# Antibody Fv mutations against the toxin HicA

The surface of the toxin HicA covered by this antibody Fv spanned a helix, neighbouring strands and loops, and was rich in arginine and lysine. All structures and binding effects described here came from computation rather than measurement.

Target sequence: MPKIPVITPRRLMKILRSLGFQKDHITGSHFVFYHPQTKKRAVVPRHLKDLPKGTLMSILREVGISKEEFGSLL

Starting Fv: VH: EVQLVESGGGLVQPDGSLRLSCAVSGYTFDDNYEINWIRQTPGKGLEWVASVDGSGETYYNPSVKGRITISRDGSKNTFYLQMNSLRAEDTAVYYCAKIDWRRQYEIIDVWGQGTLVTVSS VL: DIQLTQSPSSLSASVGDRVTITCRASKSILIVLDGDLNWYQQKPGRAPKLLIYAGSYLQSGVPSRFSGSGSGTDFTLTISSLQPEDFATYYCQQDYSDPWTFGQGTKVEIK

Co-folded model of the target and the binder:
Amino acid sequence: MPKIPVITPRRLMKILRSLGFQKDHITGSHFVFYHPQTKKRAVVPRHLKDLPKGTLMSILREVGISKEEFGSLL
Amino acid sequence: EVQLVESGGGLVQPDGSLRLSCAVSGYTFDDNYEINWIRQTPGKGLEWVASVDGSGETYYNPSVKGRITISRDGSKNTFYLQMNSLRAEDTAVYYCAKIDWRRQYEIIDVWGQGTLVTVSS
Amino acid sequence: DIQLTQSPSSLSASVGDRVTITCRASKSILIVLDGDLNWYQQKPGRAPKLLIYAGSYLQSGVPSRFSGSGSGTDFTLTISSLQPEDFATYYCQQDYSDPWTFGQGTKVEIK
């Protein structure tokens, strides 16, 4: 099983868009992404700094993708 | 209308230092933008160099890490590129460019006109 | 890093011609709906200007004779009827993977 990568919000947003998510709105220091078919949401920090692994894993759980699926999108 | 104007380019010897500036007008300071430095050489073409966001967080092309620092003065809408240990390969026209994070896609929507940096012995 | 290779490196065409420029990525750019590929026009002594973003969306203020298409590894920019003001160099750029990279450019000359 590959290690969880260190990635930025910029990279994560590209992956979310490849999964069909789109920006719904900005709230505070975060983007809210929305998937129009599954109705799922992802809340992504609005900065260039590397995401803490816990934050990344929480977002992946929210959107319903496994570490394995995420690894294949890198 | 948002405008970006670069300055500070010129001739510098190898191993020297230079600081470029990017003045932003027509846009008030907020957290919804990102400034990028992009350089252009005849040999390598266009190359992304560094980014800084509205909170001051930075991100660098690995090719320049350790030699180049991006920063900002948010109260004056001015962004800087500090370049150290300059090499011939750093000779380029340097552009600053803006991304508006409110757009659906994080794409460059405004470019400055560029400032020439020449590194020669 | 994703390398972008444009073809041709240069071309000459007449006003009114249809011009097609290709951009090939060294890796597939995985996009569910849209490309992470942008196209820029640059005239001598000027900064690049965005034409097409996300593979196929026309930037505001850009004439409709410009269009983009493609996915995966192969992308195209088309100028449906070349105008005198379209003399320029055109660049593709990917923003899917860091670092962002640009194609080497295609110079379009009007004969």

Numbering is sequential along each chain. Antibody residues are marked HC (heavy chain) or LC (light chain), and unmarked residues are HicA's. Each candidate was compared with its parent, the best design up to that point.

## 1. HC D53Q, HC W101F, LC L33I, LC D34E

The predicted effect of HC D53Q, HC W101F, LC L33I and LC D34E on binding was positive, and this candidate became the parent. The Fv shifted on the target. In CDR-L1, previously unengaged positions reached the helix: LC E34 formed a salt bridge with R17 and a hydrogen bond to S18, which LC I33 grazed.

HC F101, in CDR-H3, kept the tryptophan's packing on F31 and R46 but released H47 and L48. HC Q53, in CDR-H2, also left that pair and only brushed R46. The longer acid's reach may have helped, but no mutation could be credited alone.

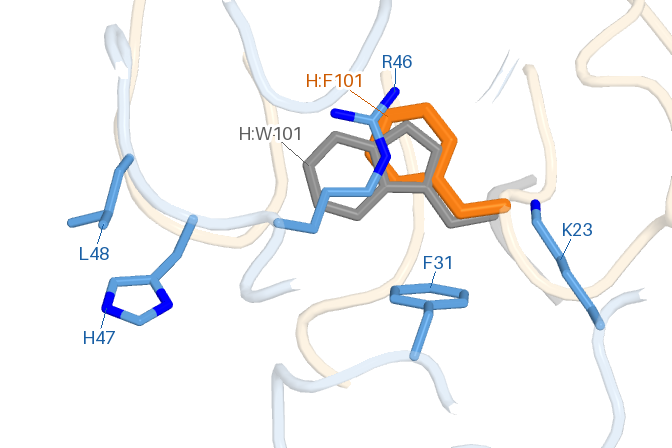
HC W101F with K23, F31, R46, H47 and L48, showing the old side chain in gray, the new in orange and target residues in blue. Each close-up shows one of several predicted models, with close polar atoms joined by dashes; the description keeps to bonds found in a majority of the models.

## 2. HC F101R

The thing to know about HC F101R is that it left the predicted interaction essentially unchanged, so the parent stayed. Arginine still packed on F31 and kept the backbone hydrogen bond to K23. A new hydrogen bond to the R46 backbone may have offset lost packing on R46 and a like charge near R10.

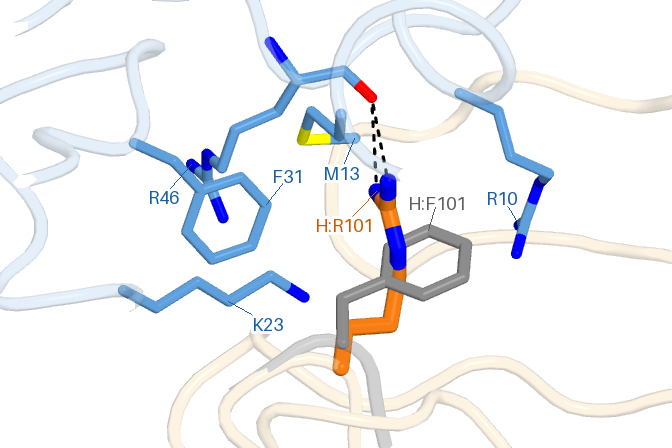
HC F101R with R10, M13, K23, F31 and R46.

## 3. HC Y59D, LC D36A, LC D95T, LC D98N

Of the parent and the variant carrying HC Y59D, LC D36A, LC D95T and LC D98N, the better predicted binder was the parent, by far. The variant could not be placed reliably. LC D36 (CDR-L1) and LC D95 (CDR-L3) had formed salt bridges with K14, and the latter also with R10. Neutralizing them was the likeliest cause, since HC Y59 only skimmed K49 and LC D98 had no lasting contact.

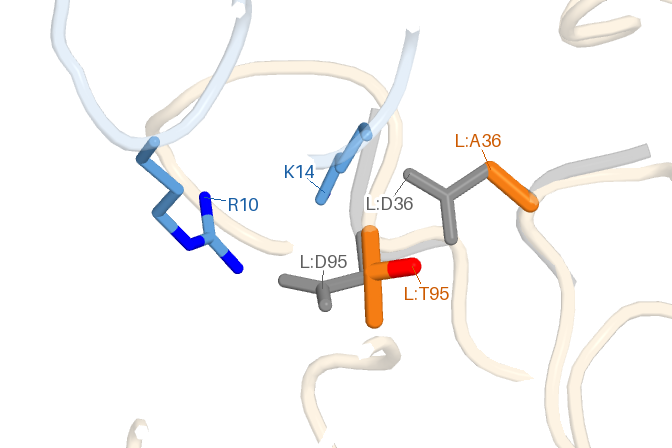
LC D95T and LC D36A laid onto the parent's pose, with R10 and K14.

## 4. HC Y105M, LC V32P, LC E34D, LC W100A

With HC Y105M, LC V32P, LC E34D and LC W100A, the complex was expected to form far less readily, and no dependable pose emerged. In the parent, HC Y105 lay against R17, LC E34 bonded to R17 and S18, and LC V32 packed on I15, S18, L19 and L73. LC W100 hardly reached R10. Several helix contacts were put at risk together, so the cause remained unresolved.

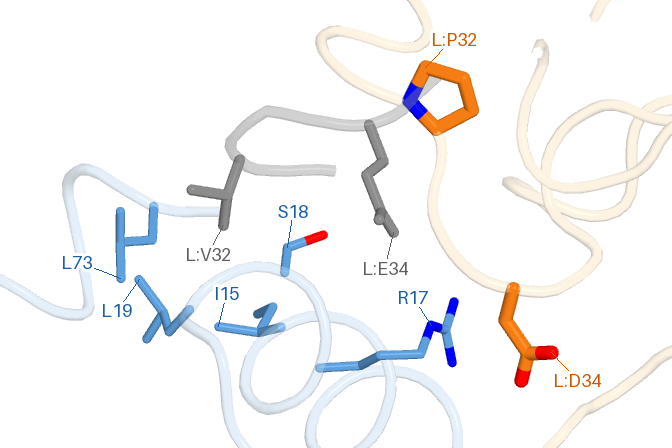
LC V32P and LC E34D laid onto the parent's pose, with I15, R17, S18, L19 and L73.

## 5. HC R102E

The HC R102E variant, set against the parent, was a much weaker predicted binder. The CDR-H3 arginine had packed on I26, which glutamate scarcely reached, and LC E34 lost its bonds to R17 and S18. An acid might seem suited to a basic target, but this position apparently depended on arginine's length.

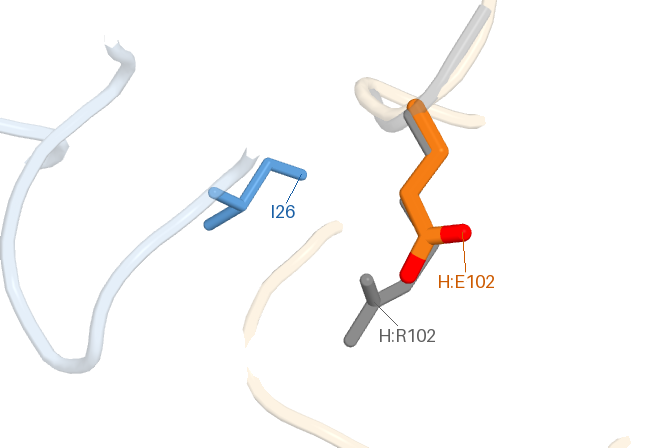
HC R102E with I26.

## 6. HC I35M, HC F101L, HC E106D, LC D36S

HC I35M, HC F101L, HC E106D and LC D36S together marked a predicted regression from the parent. HC L101 kept F31 but lost R46, and HC D106, in CDR-H3, held its salt bridge to K23 but not to R46. LC S36 gave up the bridge to K14, while HC position 35 stayed out of contact. The lost charge pairs probably mattered, though their shares were unclear.

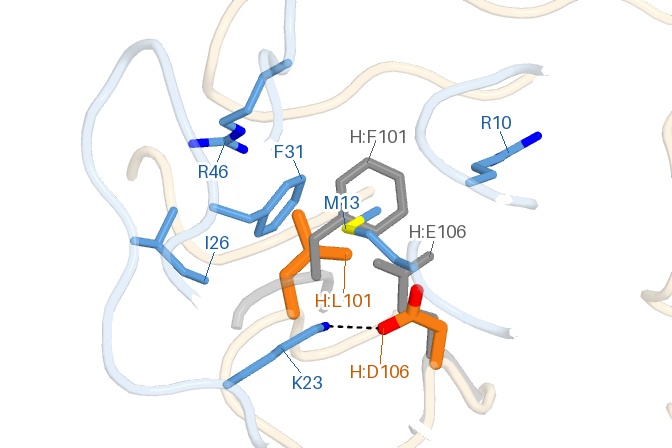
HC F101L and HC E106D with R10, M13, K23, I26, F31 and R46.

## 7. HC Q104K

The computed effect of HC Q104K on binding was strongly negative, with no trustworthy pose. The CDR-H3 glutamine had packed on strand residues Q22 and K23 and hydrogen-bonded to the K23 backbone. Lysine probably could not reproduce the neutral amide's fit.

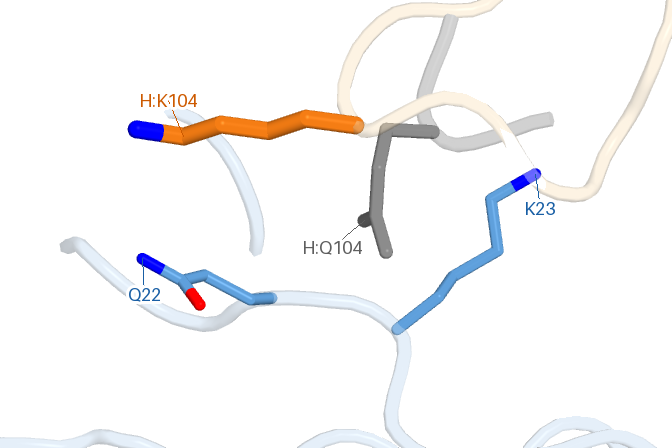
HC Q104K with Q22 and K23.

## 8. HC Q104E

HC Q104E greatly weakened the predicted interaction and likewise left the pose uncertain. Glutamate has nearly glutamine's shape but cannot donate a side-chain hydrogen bond. Since neither charge was tolerated, the amide's bond to the K23 backbone seemed more important than attraction to nearby bases.

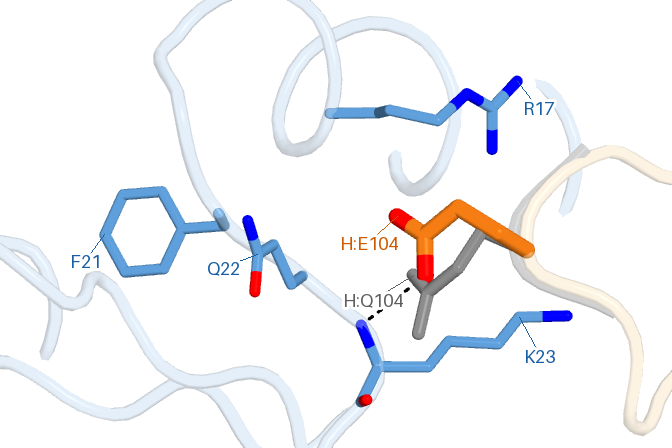
HC Q104E with R17, F21, Q22 and K23.

## 9. LC D36S

Between the parent and the LC D36S variant, the better predicted binder was the parent. Aspartate had packed on K14 and paired with its charge, whereas the neutral serine made only glancing contact. Nearby LC E34 also lost R17 and S18, suggesting that the K14 bridge helped seat CDR-L1.

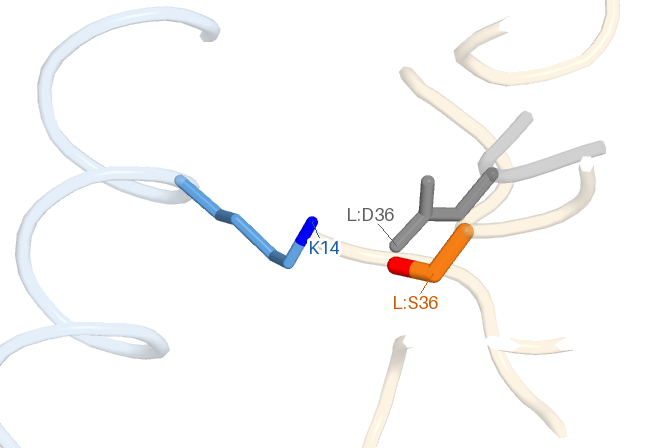
LC D36S with K14.

## 10. HC Y105I

After HC Y105I, the complex was expected to form much less readily, and its geometry was unreliable. The CDR-H3 tyrosine had rested on R17. An aromatic ring offers arginine a flat face, which branched isoleucine presumably could not replace.

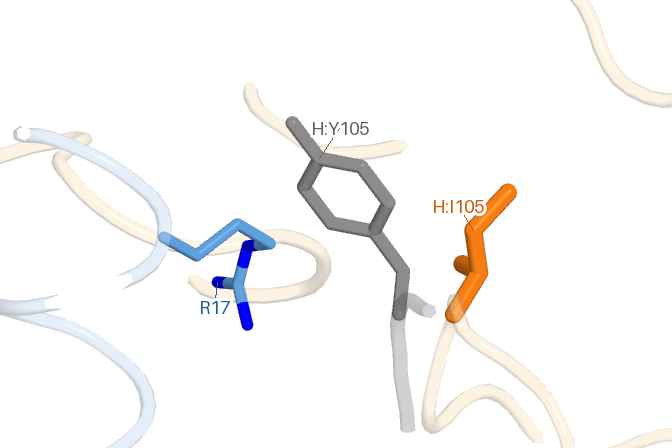
HC Y105I laid onto the parent's pose, with R17.

## 11. HC Q53G

The HC Q53G variant was a weaker predicted binder than the parent. Glycine lost glutamine's faint contact with R46, and LC E34 lost its hydrogen bond to S18. These small changes explained little, although glycine may have loosened CDR-H2.

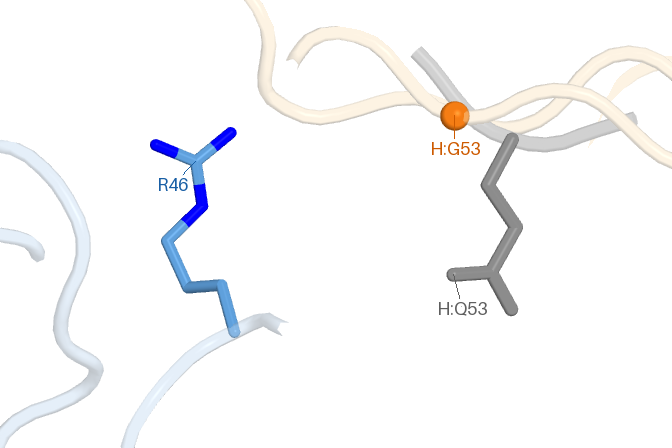
HC Q53G with R46.

## 12. HC Y59T

HC Y59T brought no real change in predicted binding, and the parent was kept. Threonine exchanged tyrosine's marginal contact with K49 for packing on L48. Elsewhere in CDR-H2, HC Q53 and HC E57 gained contacts with the target loop while HC S55 lost H47, an apparently even trade.

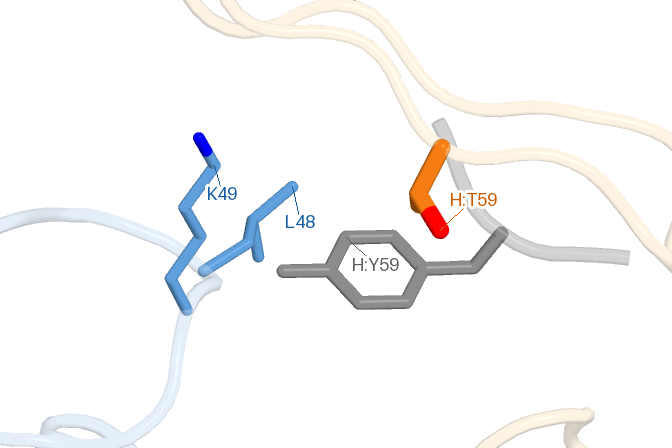
HC Y59T with L48 and K49.

## 13. LC V32L

The modelled effect of LC V32L on binding was sharply negative. Leucine kept S18 and L73 but lost valine's packing on I15 and L19. Hydrogen bonds from LC E34 to S18 and from the LC D95 backbone to K14 also disappeared. This hydrophobic patch seemed to need valine's compact shape.

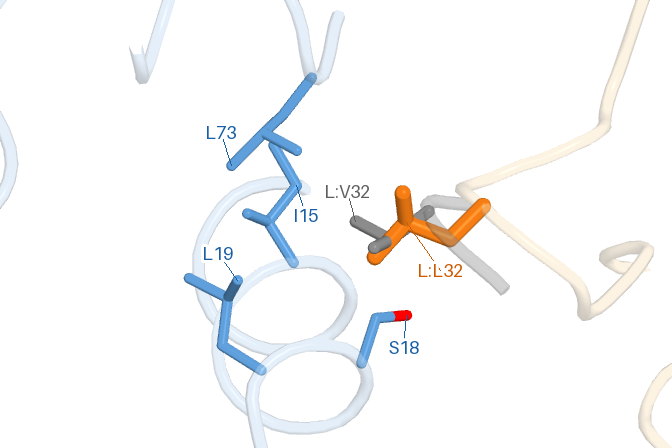
LC V32L with I15, S18, L19 and L73.

## 14. HC E57L

HC E57L strengthened the predicted interaction, and this candidate became the parent. The CDR-H2 glutamate had packed on K49 without forming a salt bridge. Leucine kept that contact and added H47 and L48, probably because a nonpolar side chain better suited the loop's carbon-rich surface.

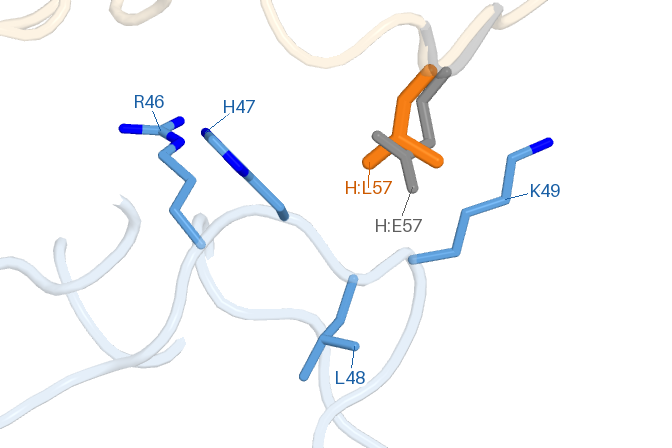
HC E57L with R46, H47, L48 and K49.

## 15. HC E34L, HC S55A, HC F101I, LC D95Y

Of the new parent and the variant with HC E34L, HC S55A, HC F101I and LC D95Y, the parent was much the better predicted binder. The variant had no credible pose. It removed the acids pairing with R10 (HC E34, in CDR-H1) and K14 (LC D95), and altered the residues packing on H47 (HC S55) and on F31 and R46 (HC F101). Charge loss was a plausible but unisolated cause.

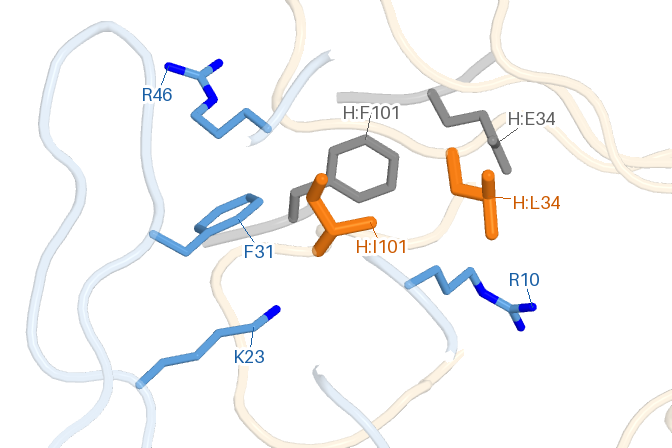
HC F101I and HC E34L with R10, K23, F31 and R46.

## 16. HC E106D

With HC E106D, the complex was expected to form far less readily. Glutamate had bridged R10, K23 and R46, but aspartate reached only K23, and HC F101 lost its packing on R46. The site evidently needed length as well as charge. Candidate 6 had suffered less with this mutation, but differed in parent and accompanying changes.

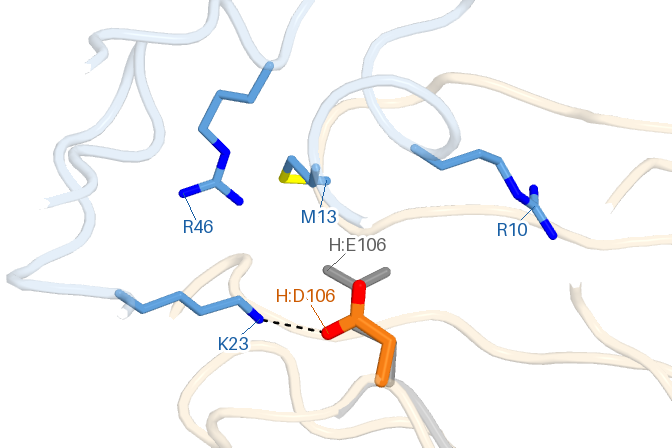
HC E106D with R10, M13, K23 and R46.

## The best design and what HicA favors

Candidate 14 was the best overall, carrying HC D53Q, HC E57L, HC W101F, LC L33I and LC D34E. It had a confidently modelled interface and was predicted to bind far better than the starting Fv.

Final Fv: VH: EVQLVESGGGLVQPDGSLRLSCAVSGYTFDDNYEINWIRQTPGKGLEWVASVQGSGLTYYNPSVKGRITISRDGSKNTFYLQMNSLRAEDTAVYYCAKIDFRRQYEIIDVWGQGTLVTVSS VL: DIQLTQSPSSLSASVGDRVTITCRASKSILIVIEGDLNWYQQKPGRAPKLLIYAGSYLQSGVPSRFSGSGSGTDFTLTISSLQPEDFATYYCQQDYSDPWTFGQGTKVEIK

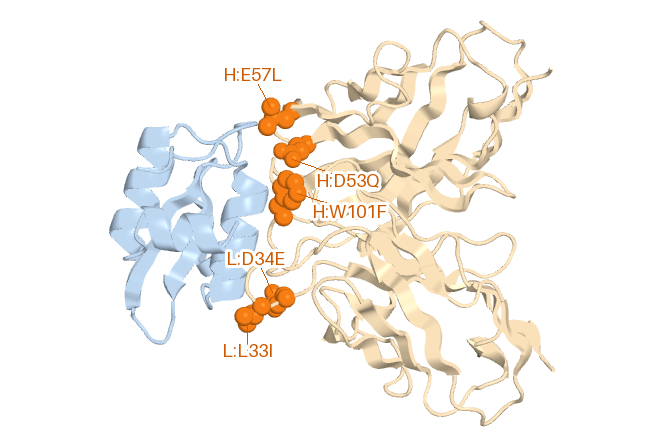
The final complex, with HicA in pale blue, the Fv in pale orange and side chains differing from the start as orange spheres.

The predictions favored acids placed to reach specific bases: HC E106 among R10, K23 and R46, and LC D36 at K14. HC E34 at R10, LC D95 at K14 and LC E34 at R17 fitted this pattern but were never mutated alone.

Elsewhere they favored shape and hydrogen bonding: an amide at HC 104 for the K23 backbone, tyrosine at HC 105 against R17, arginine at HC 102 along I26, compact valine at LC 32 and leucine at HC 57 on H47, L48 and K49. HC 101 accepted phenylalanine or arginine, and HC 59 tyrosine or threonine. The predictions argued against shortening or neutralizing paired acids, enlarging LC V32, placing glycine at HC 53, or adding negative charge merely because HicA is basic.